Student: The target is a DUF5405 family protein from Serratia, possibly just one domain of it: MSYFARTAQGVACYRVDGRYLVTVKEKTYTLHEIRQAEMENVVVIALYSDPLELVSDLINHSLRRKKVNDIAGLIEETQRLANLCRSFIDGGKRAD

The starting binder is a nanobody: QVQLQESGGGLVQAGGSLRLSCAGSGRTDDIYVVAWFRQAPGKEREFVSSIYWFENTTVYRDSVKGRFTIARDNAANAVYLQMNSLKPEDTAVYYCAARDLFTNDKYWGQGTQVTVSS

This is the structural model for those sequences.
Amino acid sequence: MSYFARTAQGVACYRVDGRYLVTVKEKTYTLHEIRQAEMENVVVIALYSDPLELVSDLINHSLRRKKVNDIAGLIEETQRLANLCRSFIDGGKRAD
Amino acid sequence: QVQLQESGGGLVQAGGSLRLSCAGSGRTDDIYVVAWFRQAPGKEREFVSSIYWFENTTVYRDSVKGRFTIARDNAANAVYLQMNSLKPEDTAVYYCAARDLFTNDKYWGQGTQVTVSS
């Protein structure tokens, strides 16, 4: 691990859908939006104590950005995003 | 409240190599990406390479890919840029930059001169 990865050691970090970064520090979950590729500019959207609230907001944020406008699309995208979030939901409940 | 110090610049002949160092001090616990930028006289600052401590991801501008390598050194608390097969067009002041994960604060070093003679 590097000097900069010391933050990663104390903070679990998960990329979701190429557009979101989820970080877990102690019992706080932070949702970030990723803006740039070369030197990424991540912007905090919100902080949560309940990770399922983060997942709900992530899904809603993504649905709004993609302008999903029918029920079939909503179901499909919601399931896809929820499955992508399983890594930090399940990982947070196992030994980290 | 992060301080970055570049070192390792200098004068080198074309085809030669240099290794730049970016040492971090201060509140560095939340730094998640370090990048190198460069600026030649009369030009805008341009991206060279970056490294993320997640997933060990590295990014390079096309013109340096295969010649430059960015790496972390945990023991030395530093990020390095190994520059091989140097060309006169690589001549520039090289800057280290870092970004804080939570505050989104961006920090710059003061720069180190790299001069490649033909």

Where do they meet?

Tutor: Structures and binding outcomes here are all computed, not measured. Numbering is sequential along each chain, without an antibody scheme. The nanobody's binding loops, CDR1 to CDR3, and some framework residues meet target strands bearing Arg15, Leu21, Thr23, Lys25 and His32, plus the stretch from Glu38 to Val42. Each round mutates the binder and compares it with the reference, the best design so far.

Student: How does Val34Ile + Arg99Pro + Asn104Gly do?

Tutor: Val34 in CDR1 rests on target Phe4. In CDR3, Arg99 and Asn104 hydrogen-bond to target Asn41, and Arg99 also to Glu40's backbone. Predicted binding is reduced, with no reliable pose. Proline and glycine cannot supply those side-chain bonds, though no single mutation can be blamed.

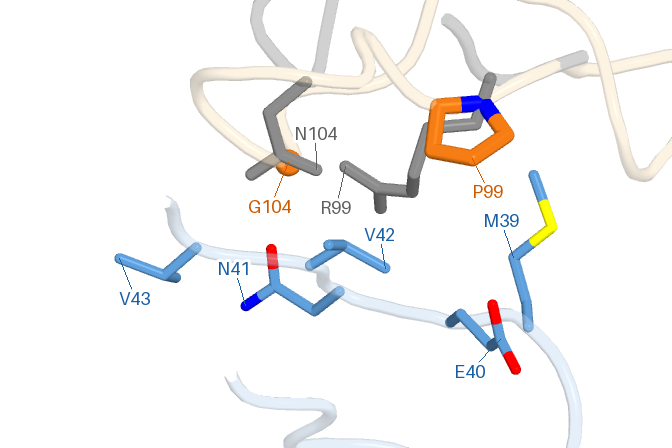
Arg99Pro and Asn104Gly near target Glu40 and Asn41, with old side chains gray, new ones orange and target residues blue. Each close-up shows one of several predicted models, with close polar atoms joined by dashes; only those that persist from model to model count as bonds in the text.

Student: What about Phe102Val?

Tutor: Phe102 in CDR3 lies against target Lys25 and His32. The variant comes out behind in the prediction and has no dependable placement. Valine is probably too short to cover that surface.

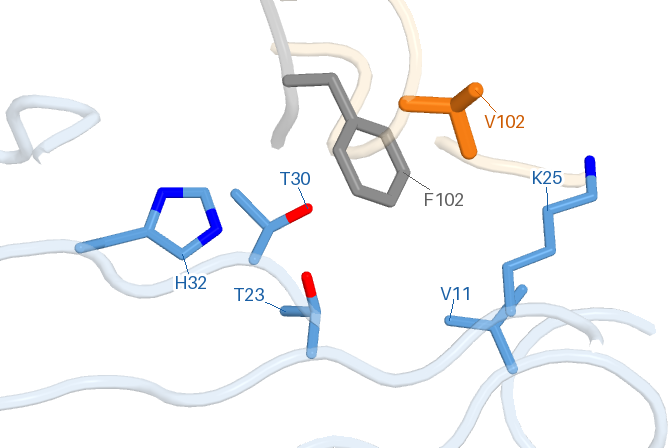
Phe102Val beside target Lys25 and His32.

Student: And Thr28Val + Leu101Glu + Phe102Met?

Tutor: Thr28 in CDR1 grazes target Tyr3 and Thr7, Leu101 in CDR3 packs against Thr23 and His32, and Phe102 covers Lys25 and His32. The combination is predicted to be damaging, leaving the pose uncertain. Adding a charge while removing a ring may spoil CDR3's packing.

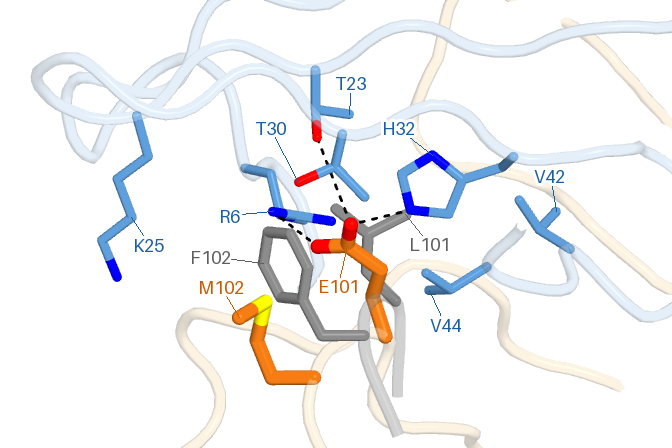
Leu101Glu and Phe102Met near target Thr23, Lys25 and His32.

Student: What happens with Tyr52Phe?

Tutor: Tyr52 in CDR2 leans on target Glu40 and hydrogen-bonds to the backbone there and at Ala37. The modelled interface deteriorates, and no convincing pose emerges. Perhaps a bulky ring fits here only when a hydroxyl anchors it.

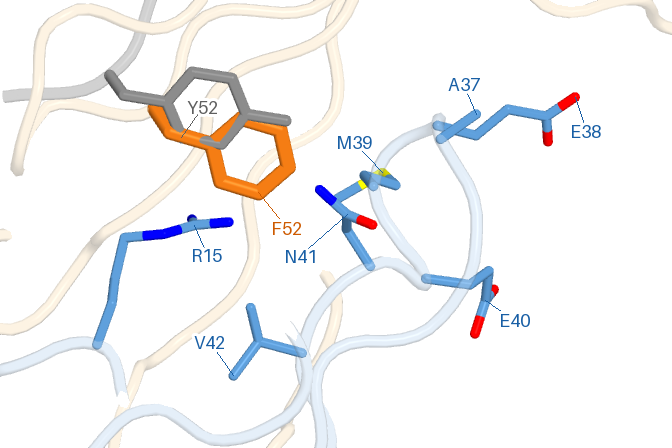
Tyr52Phe with target Ala37 and Glu40.

Student: And Tyr52Val + Asn56Gly + Phe102Tyr?

Tutor: Tyr52 and Phe102 have the contacts just described, while Asn56 in CDR2 has no lasting partner. This comes out ahead in the prediction and becomes the reference, in a shifted pose. Val52 still touches target Glu40, Gly56 stays free, and Tyr102 packs against Thr30 and His32 while hydrogen-bonding to Thr23. Binder Tyr32 trades its bond to target Glu40's backbone for contacts with Arg15 and Leu21. A ring with a polar tip plausibly suits the threonines, but the credit belongs to the trio.

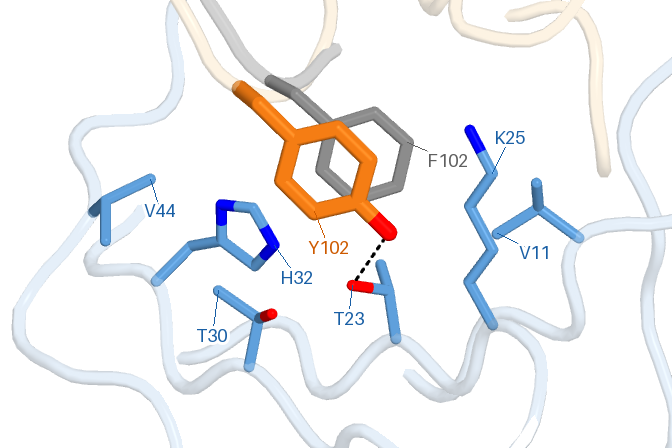
Phe102Tyr among target Thr23, Thr30 and His32.

Student: What does Thr28Ile + Val59Tyr + Arg99Gly do?

Tutor: Thr28 now brushes target Gln9, Val59 in CDR2 brushes Glu38, and Arg99 lies against Asn41. Predicted binding is reduced. Tyr59 gains a hydrogen bond to target Glu40, but Ile28 finds no stable partner, Gly99 hardly reaches Met39, and binder Asn104 loses its bond to Asn41. The losses apparently outweigh the gains.

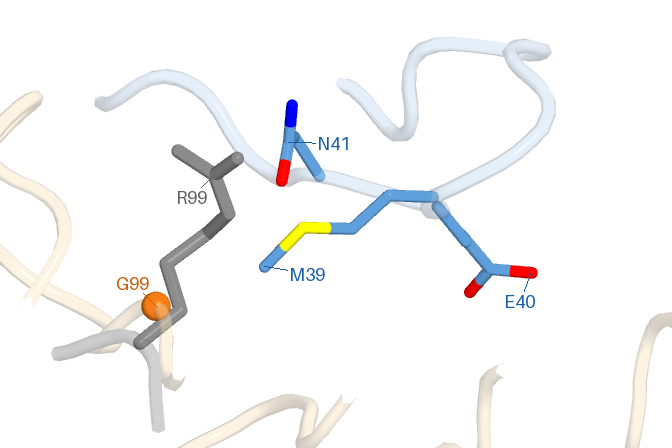
Arg99Gly near target Met39, Glu40 and Asn41.

Student: How about Asp29Ala + Ser50Gly + Ala97Gln?

Tutor: Asp29 in CDR1 touches target Gln9, Ser50 in CDR2 hydrogen-bonds to Glu38's backbone, and Ala97 in CDR3 meets Met39. The modelled interface deteriorates sharply, with no trustworthy pose. Lost polar contacts or crowding around Met39 could be responsible.

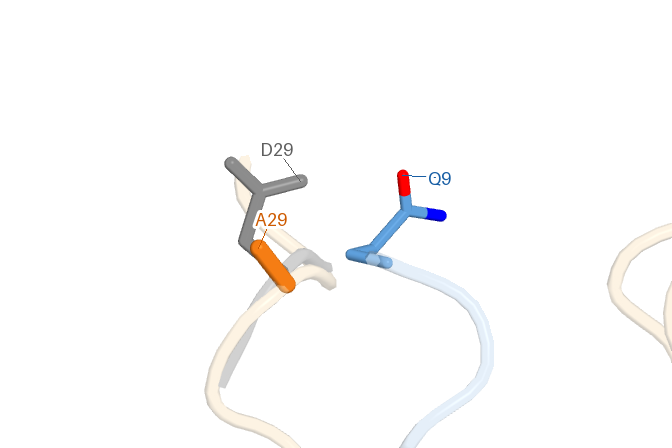
Asp29Ala near target Gln9, with the variant laid onto the earlier pose.

Student: And Phe54Leu?

Tutor: Phe54 in CDR2 spreads over target Ala5, Arg6, Thr7, Cys13 and Leu21. The mutation is predicted to be damaging. The pose shifts, and leucine keeps only Thr7 and Cys13. This patch seems to need a broad ring as well as hydrophobicity.

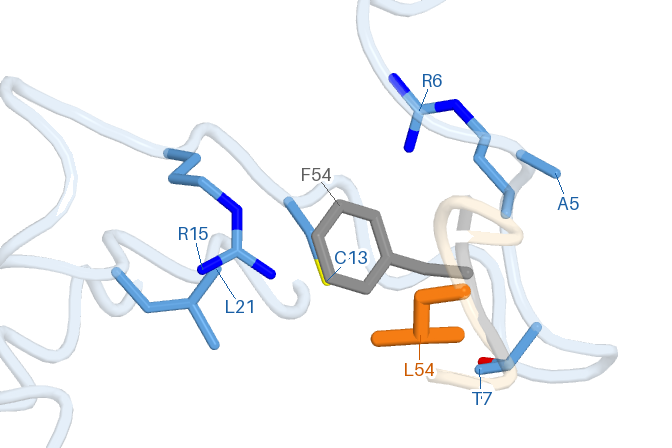
Phe54Leu against target Ala5, Thr7, Cys13 and Leu21.

Student: What about Tyr102Pro?

Tutor: Tyr102 bonds to target Thr23 and covers Thr30 and His32. The variant falls far behind in the prediction. Proline holds no lasting contact, and binder Leu101 leaves target His32, despite binder Asn104 gaining Val42. Proline likely both strips the ring's contacts and distorts the loop.

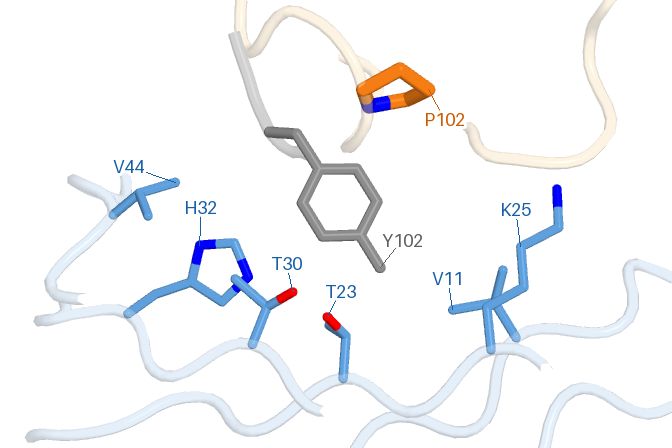
Tyr102Pro near target Thr23, Thr30 and His32.

Student: How does Arg99Asn fare?

Tutor: Arg99 rests against target Asn41, without the hydrogen bonds it made at the start. Predicted binding is improved, and this becomes the reference. Asn99 hydrogen-bonds to target Glu40's backbone. As the pose shifts, binder Tyr32, Val33 and Phe37 gain packing on target Asn41, Glu40 and Glu38 respectively, although Tyr32 and Ser50 give up hydrogen bonds. A short amide may let the surfaces settle together while offering a donor that glycine and proline side chains lack.

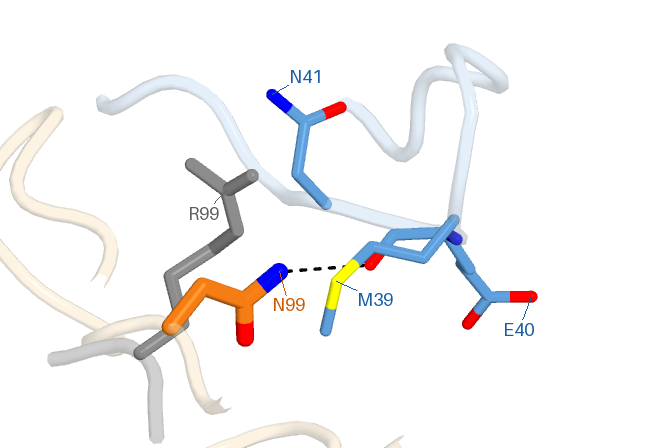
Arg99Asn beside target Glu40 and Asn41.

Student: And Val52Glu + Trp53Met + Phe54Leu?

Tutor: In CDR2, Val52 skims target Arg15 and Glu40, Trp53 has no consistent contact, and Phe54 covers Ala5, Cys13 and Leu21. Predicted binding is greatly reduced. Glu52 forms a salt bridge with target Arg15, but Met53 only grazes Ala5 and Leu54 no longer packs on it. Binder Asp30 and Lys106 lose their bridges to target Lys25 and Glu38. One new charge pair seems poor compensation.

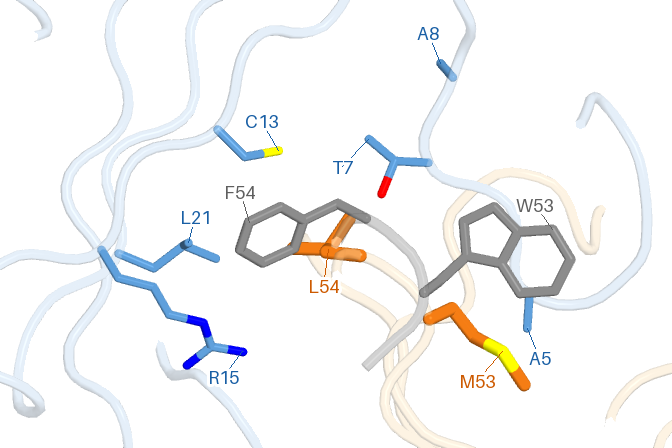
Phe54Leu and Trp53Met near target Ala5, Cys13 and Leu21.

Student: What of Asp30Glu + Ala97Leu + Tyr102Leu?

Tutor: Asp30 in CDR1 pairs with target Lys25, Ala97 just reaches Met39, and Tyr102 holds Thr23, Thr30 and His32. Together they are predicted to be severely damaging. In a shifted pose, Glu30 keeps the bridge and Leu97 packs on target Met39, but Leu102 only skims its site. Binder Phe37 loses target Met39, and binder Glu55 nears the like-charged Glu40. Both the missing ring and the rearrangement may contribute.

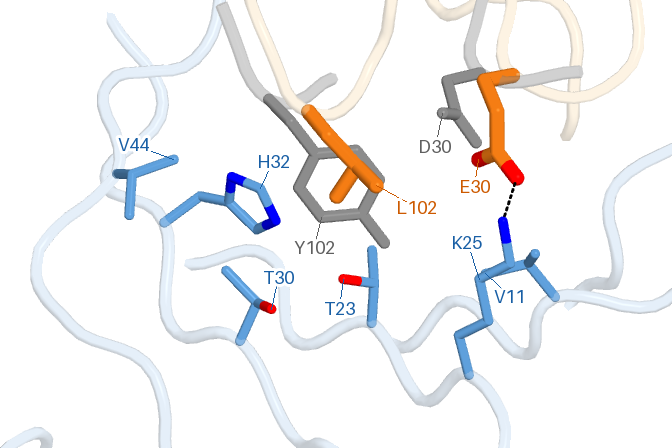
Tyr102Leu and Asp30Glu near target Thr23, Lys25 and His32.

Student: And Asp29Asn + Phe54Leu + Leu101Ala?

Tutor: Asp29 touches target Gln9, Phe54 covers the patch around Cys13, and Leu101's backbone hydrogen-bonds to His32. The design comes out well behind in the prediction, without a credible pose. Phe54Leu is unfavorable alone in the earlier comparison, but the share of the other mutations is unknown.

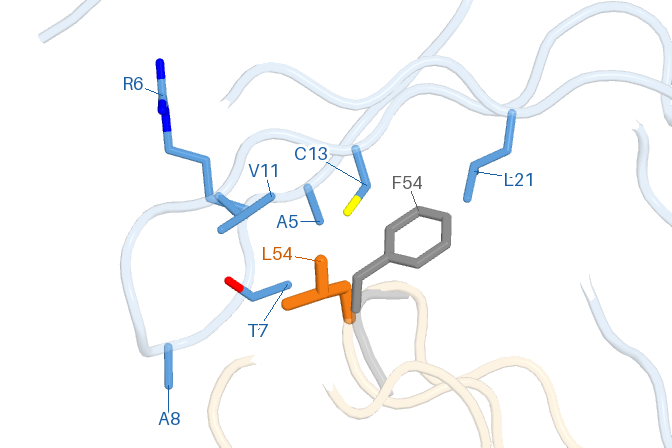
Phe54Leu near target Ala5, Cys13 and Leu21, with the variant laid onto the earlier pose.

Student: What does Tyr102Leu do alone?

Tutor: It replaces the ring that meets target Thr23, Thr30 and His32. The modelled interface deteriorates markedly. Leu102 has no steady partner, and the binder shifts, making some new contacts but losing those of Asp30 with target Lys25, Tyr32 with Leu21 and Leu101 with His32. This suggests that Tyr102 helps position the whole binder.

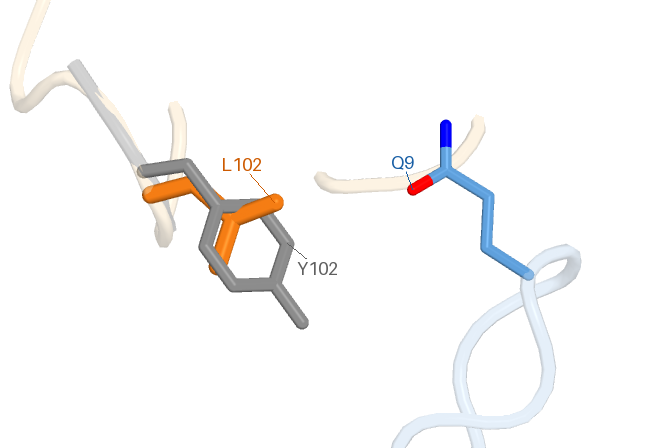
Tyr102Leu with target Gln9, the old binder laid onto the new pose.

Student: How about Tyr32Lys + Phe54Pro + Tyr102Trp?

Tutor: Tyr32 in CDR1 packs against target Leu21, Glu40, Asn41 and Val42 and hydrogen-bonds to Glu40. Phe54 sits over Cys13, and Tyr102 by Thr23 and His32. Predicted binding is much reduced, and the pose is unresolved. With all these aromatic contacts disturbed at once, tryptophan's own effect cannot be read.

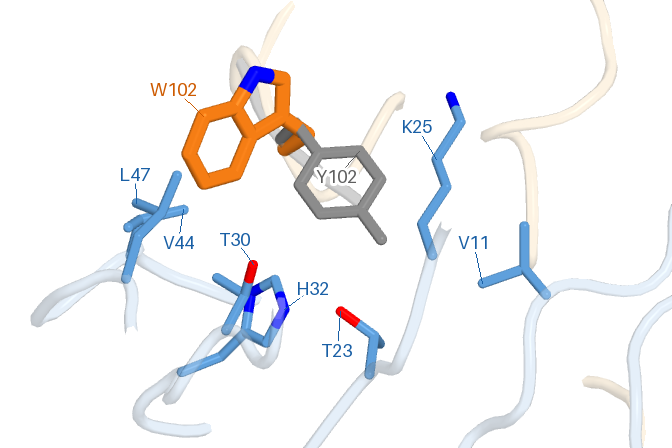
Tyr102Trp near target Thr23, Thr30 and His32, with the variant laid onto the earlier pose.

Student: And Tyr32Val?

Tutor: Tyr32 spans from target Leu21 to the Glu40 stretch. The mutation is predicted to be highly damaging, with no reliable placement. Valine probably lacks the reach to join those surfaces, and its side chain cannot hydrogen-bond.

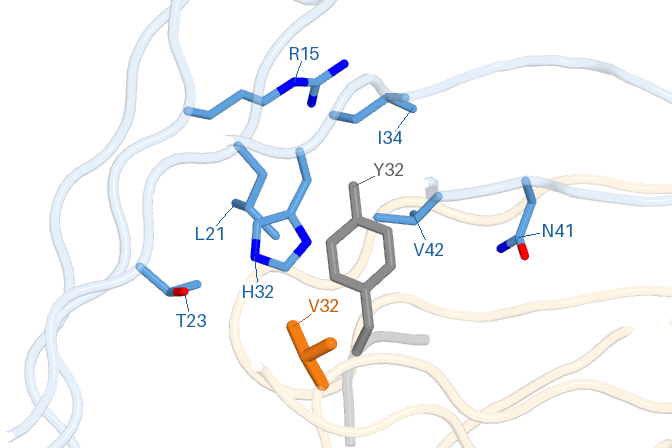
Tyr32Val near target Leu21, Asn41 and Val42.

Student: What happens with Glu55Arg?

Tutor: Glu55 in CDR2 forms a salt bridge with target Arg15. The variant lands far behind in the prediction, and no firm pose is found. Reversing the charge likely turns attraction into repulsion.

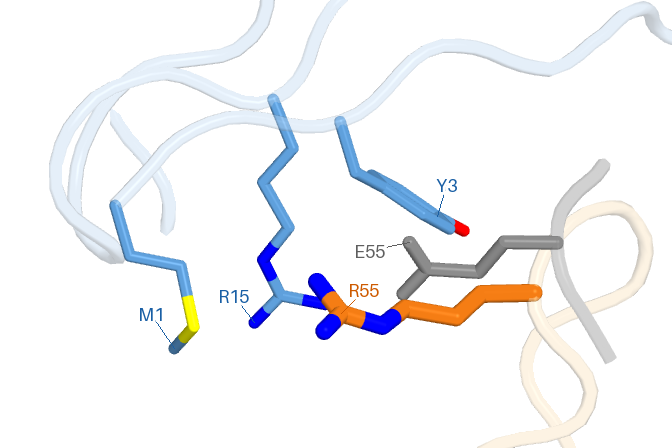
Glu55Arg near target Arg15.

Student: And Asp30Ile?

Tutor: Asp30 makes the salt bridge to target Lys25. Predicted binding is reduced. Isoleucine finds no lasting contact, presumably because an uncharged side chain offers little to the lysine's charged tip.

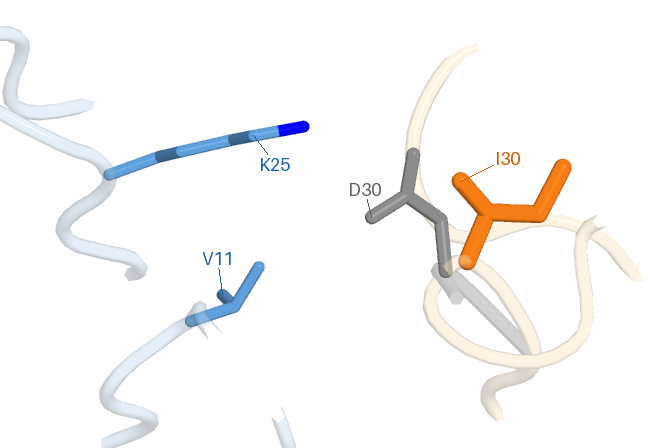
Asp30Ile near target Val11 and Lys25.

Student: What about Val33Pro?

Tutor: Val33 in CDR1 packs against target Met39 and Glu40. The modelled interface deteriorates badly, leaving no dependable pose. Proline removes a backbone hydrogen-bond donor and restricts the chain, which may also misplace neighboring Tyr32.

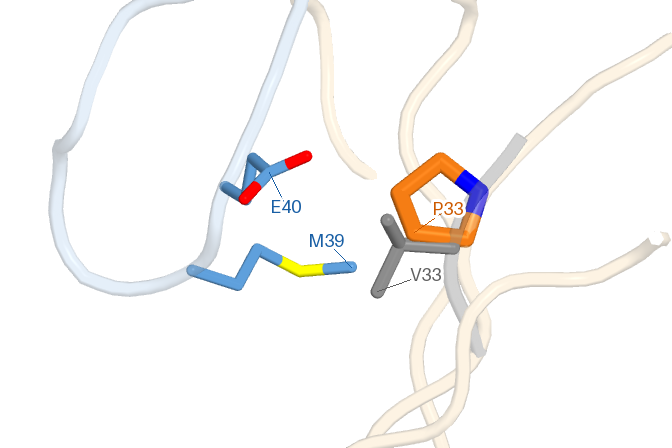
Val33Pro beside target Met39 and Glu40, with the variant laid onto the earlier pose.

Student: Which design is best overall?

Tutor: The one carrying Tyr52Val + Asn56Gly + Arg99Asn + Phe102Tyr. It comes out far ahead of the start in the prediction, although confidence in its modelled interface is only moderate.

Its sequence is: QVQLQESGGGLVQAGGSLRLSCAGSGRTDDIYVVAWFRQAPGKEREFVSSIVWFEGTTVYRDSVKGRFTIARDNAANAVYLQMNSLKPEDTAVYYCAANDLYTNDKYWGQGTQVTVSS

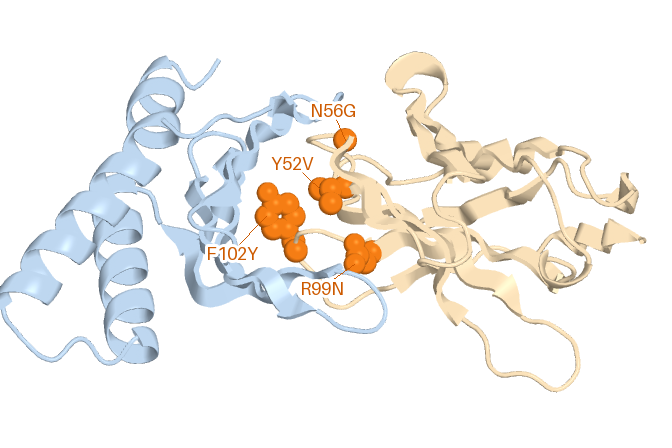
The final complex, target pale blue and binder pale orange, with side chains that differ from the start as orange spheres.

Student: So what does this target want from a binder?

Tutor: The predictions favor aromatic rings on its strand surface: binder Tyr32 between target Leu21 and Val42, Phe54 over Ala5, Cys13 and Leu21, and Tyr102 against Thr30 and His32, bonded to Thr23. They favor acids at binder positions 30 and 55, facing target Lys25 and Arg15, and a short amide at 99 for Glu40's backbone. In the best model, binder Val33, Ala35 and Phe37 pack around target Met39, while Arg45 and Lys106 pair with Glu38, though most of these are not varied.

They disfavor replacing those rings with aliphatic side chains, removing or reversing those acidic charges, and putting proline at 33 or 102. A new contact is not enough if the binder gives up established ones to make it.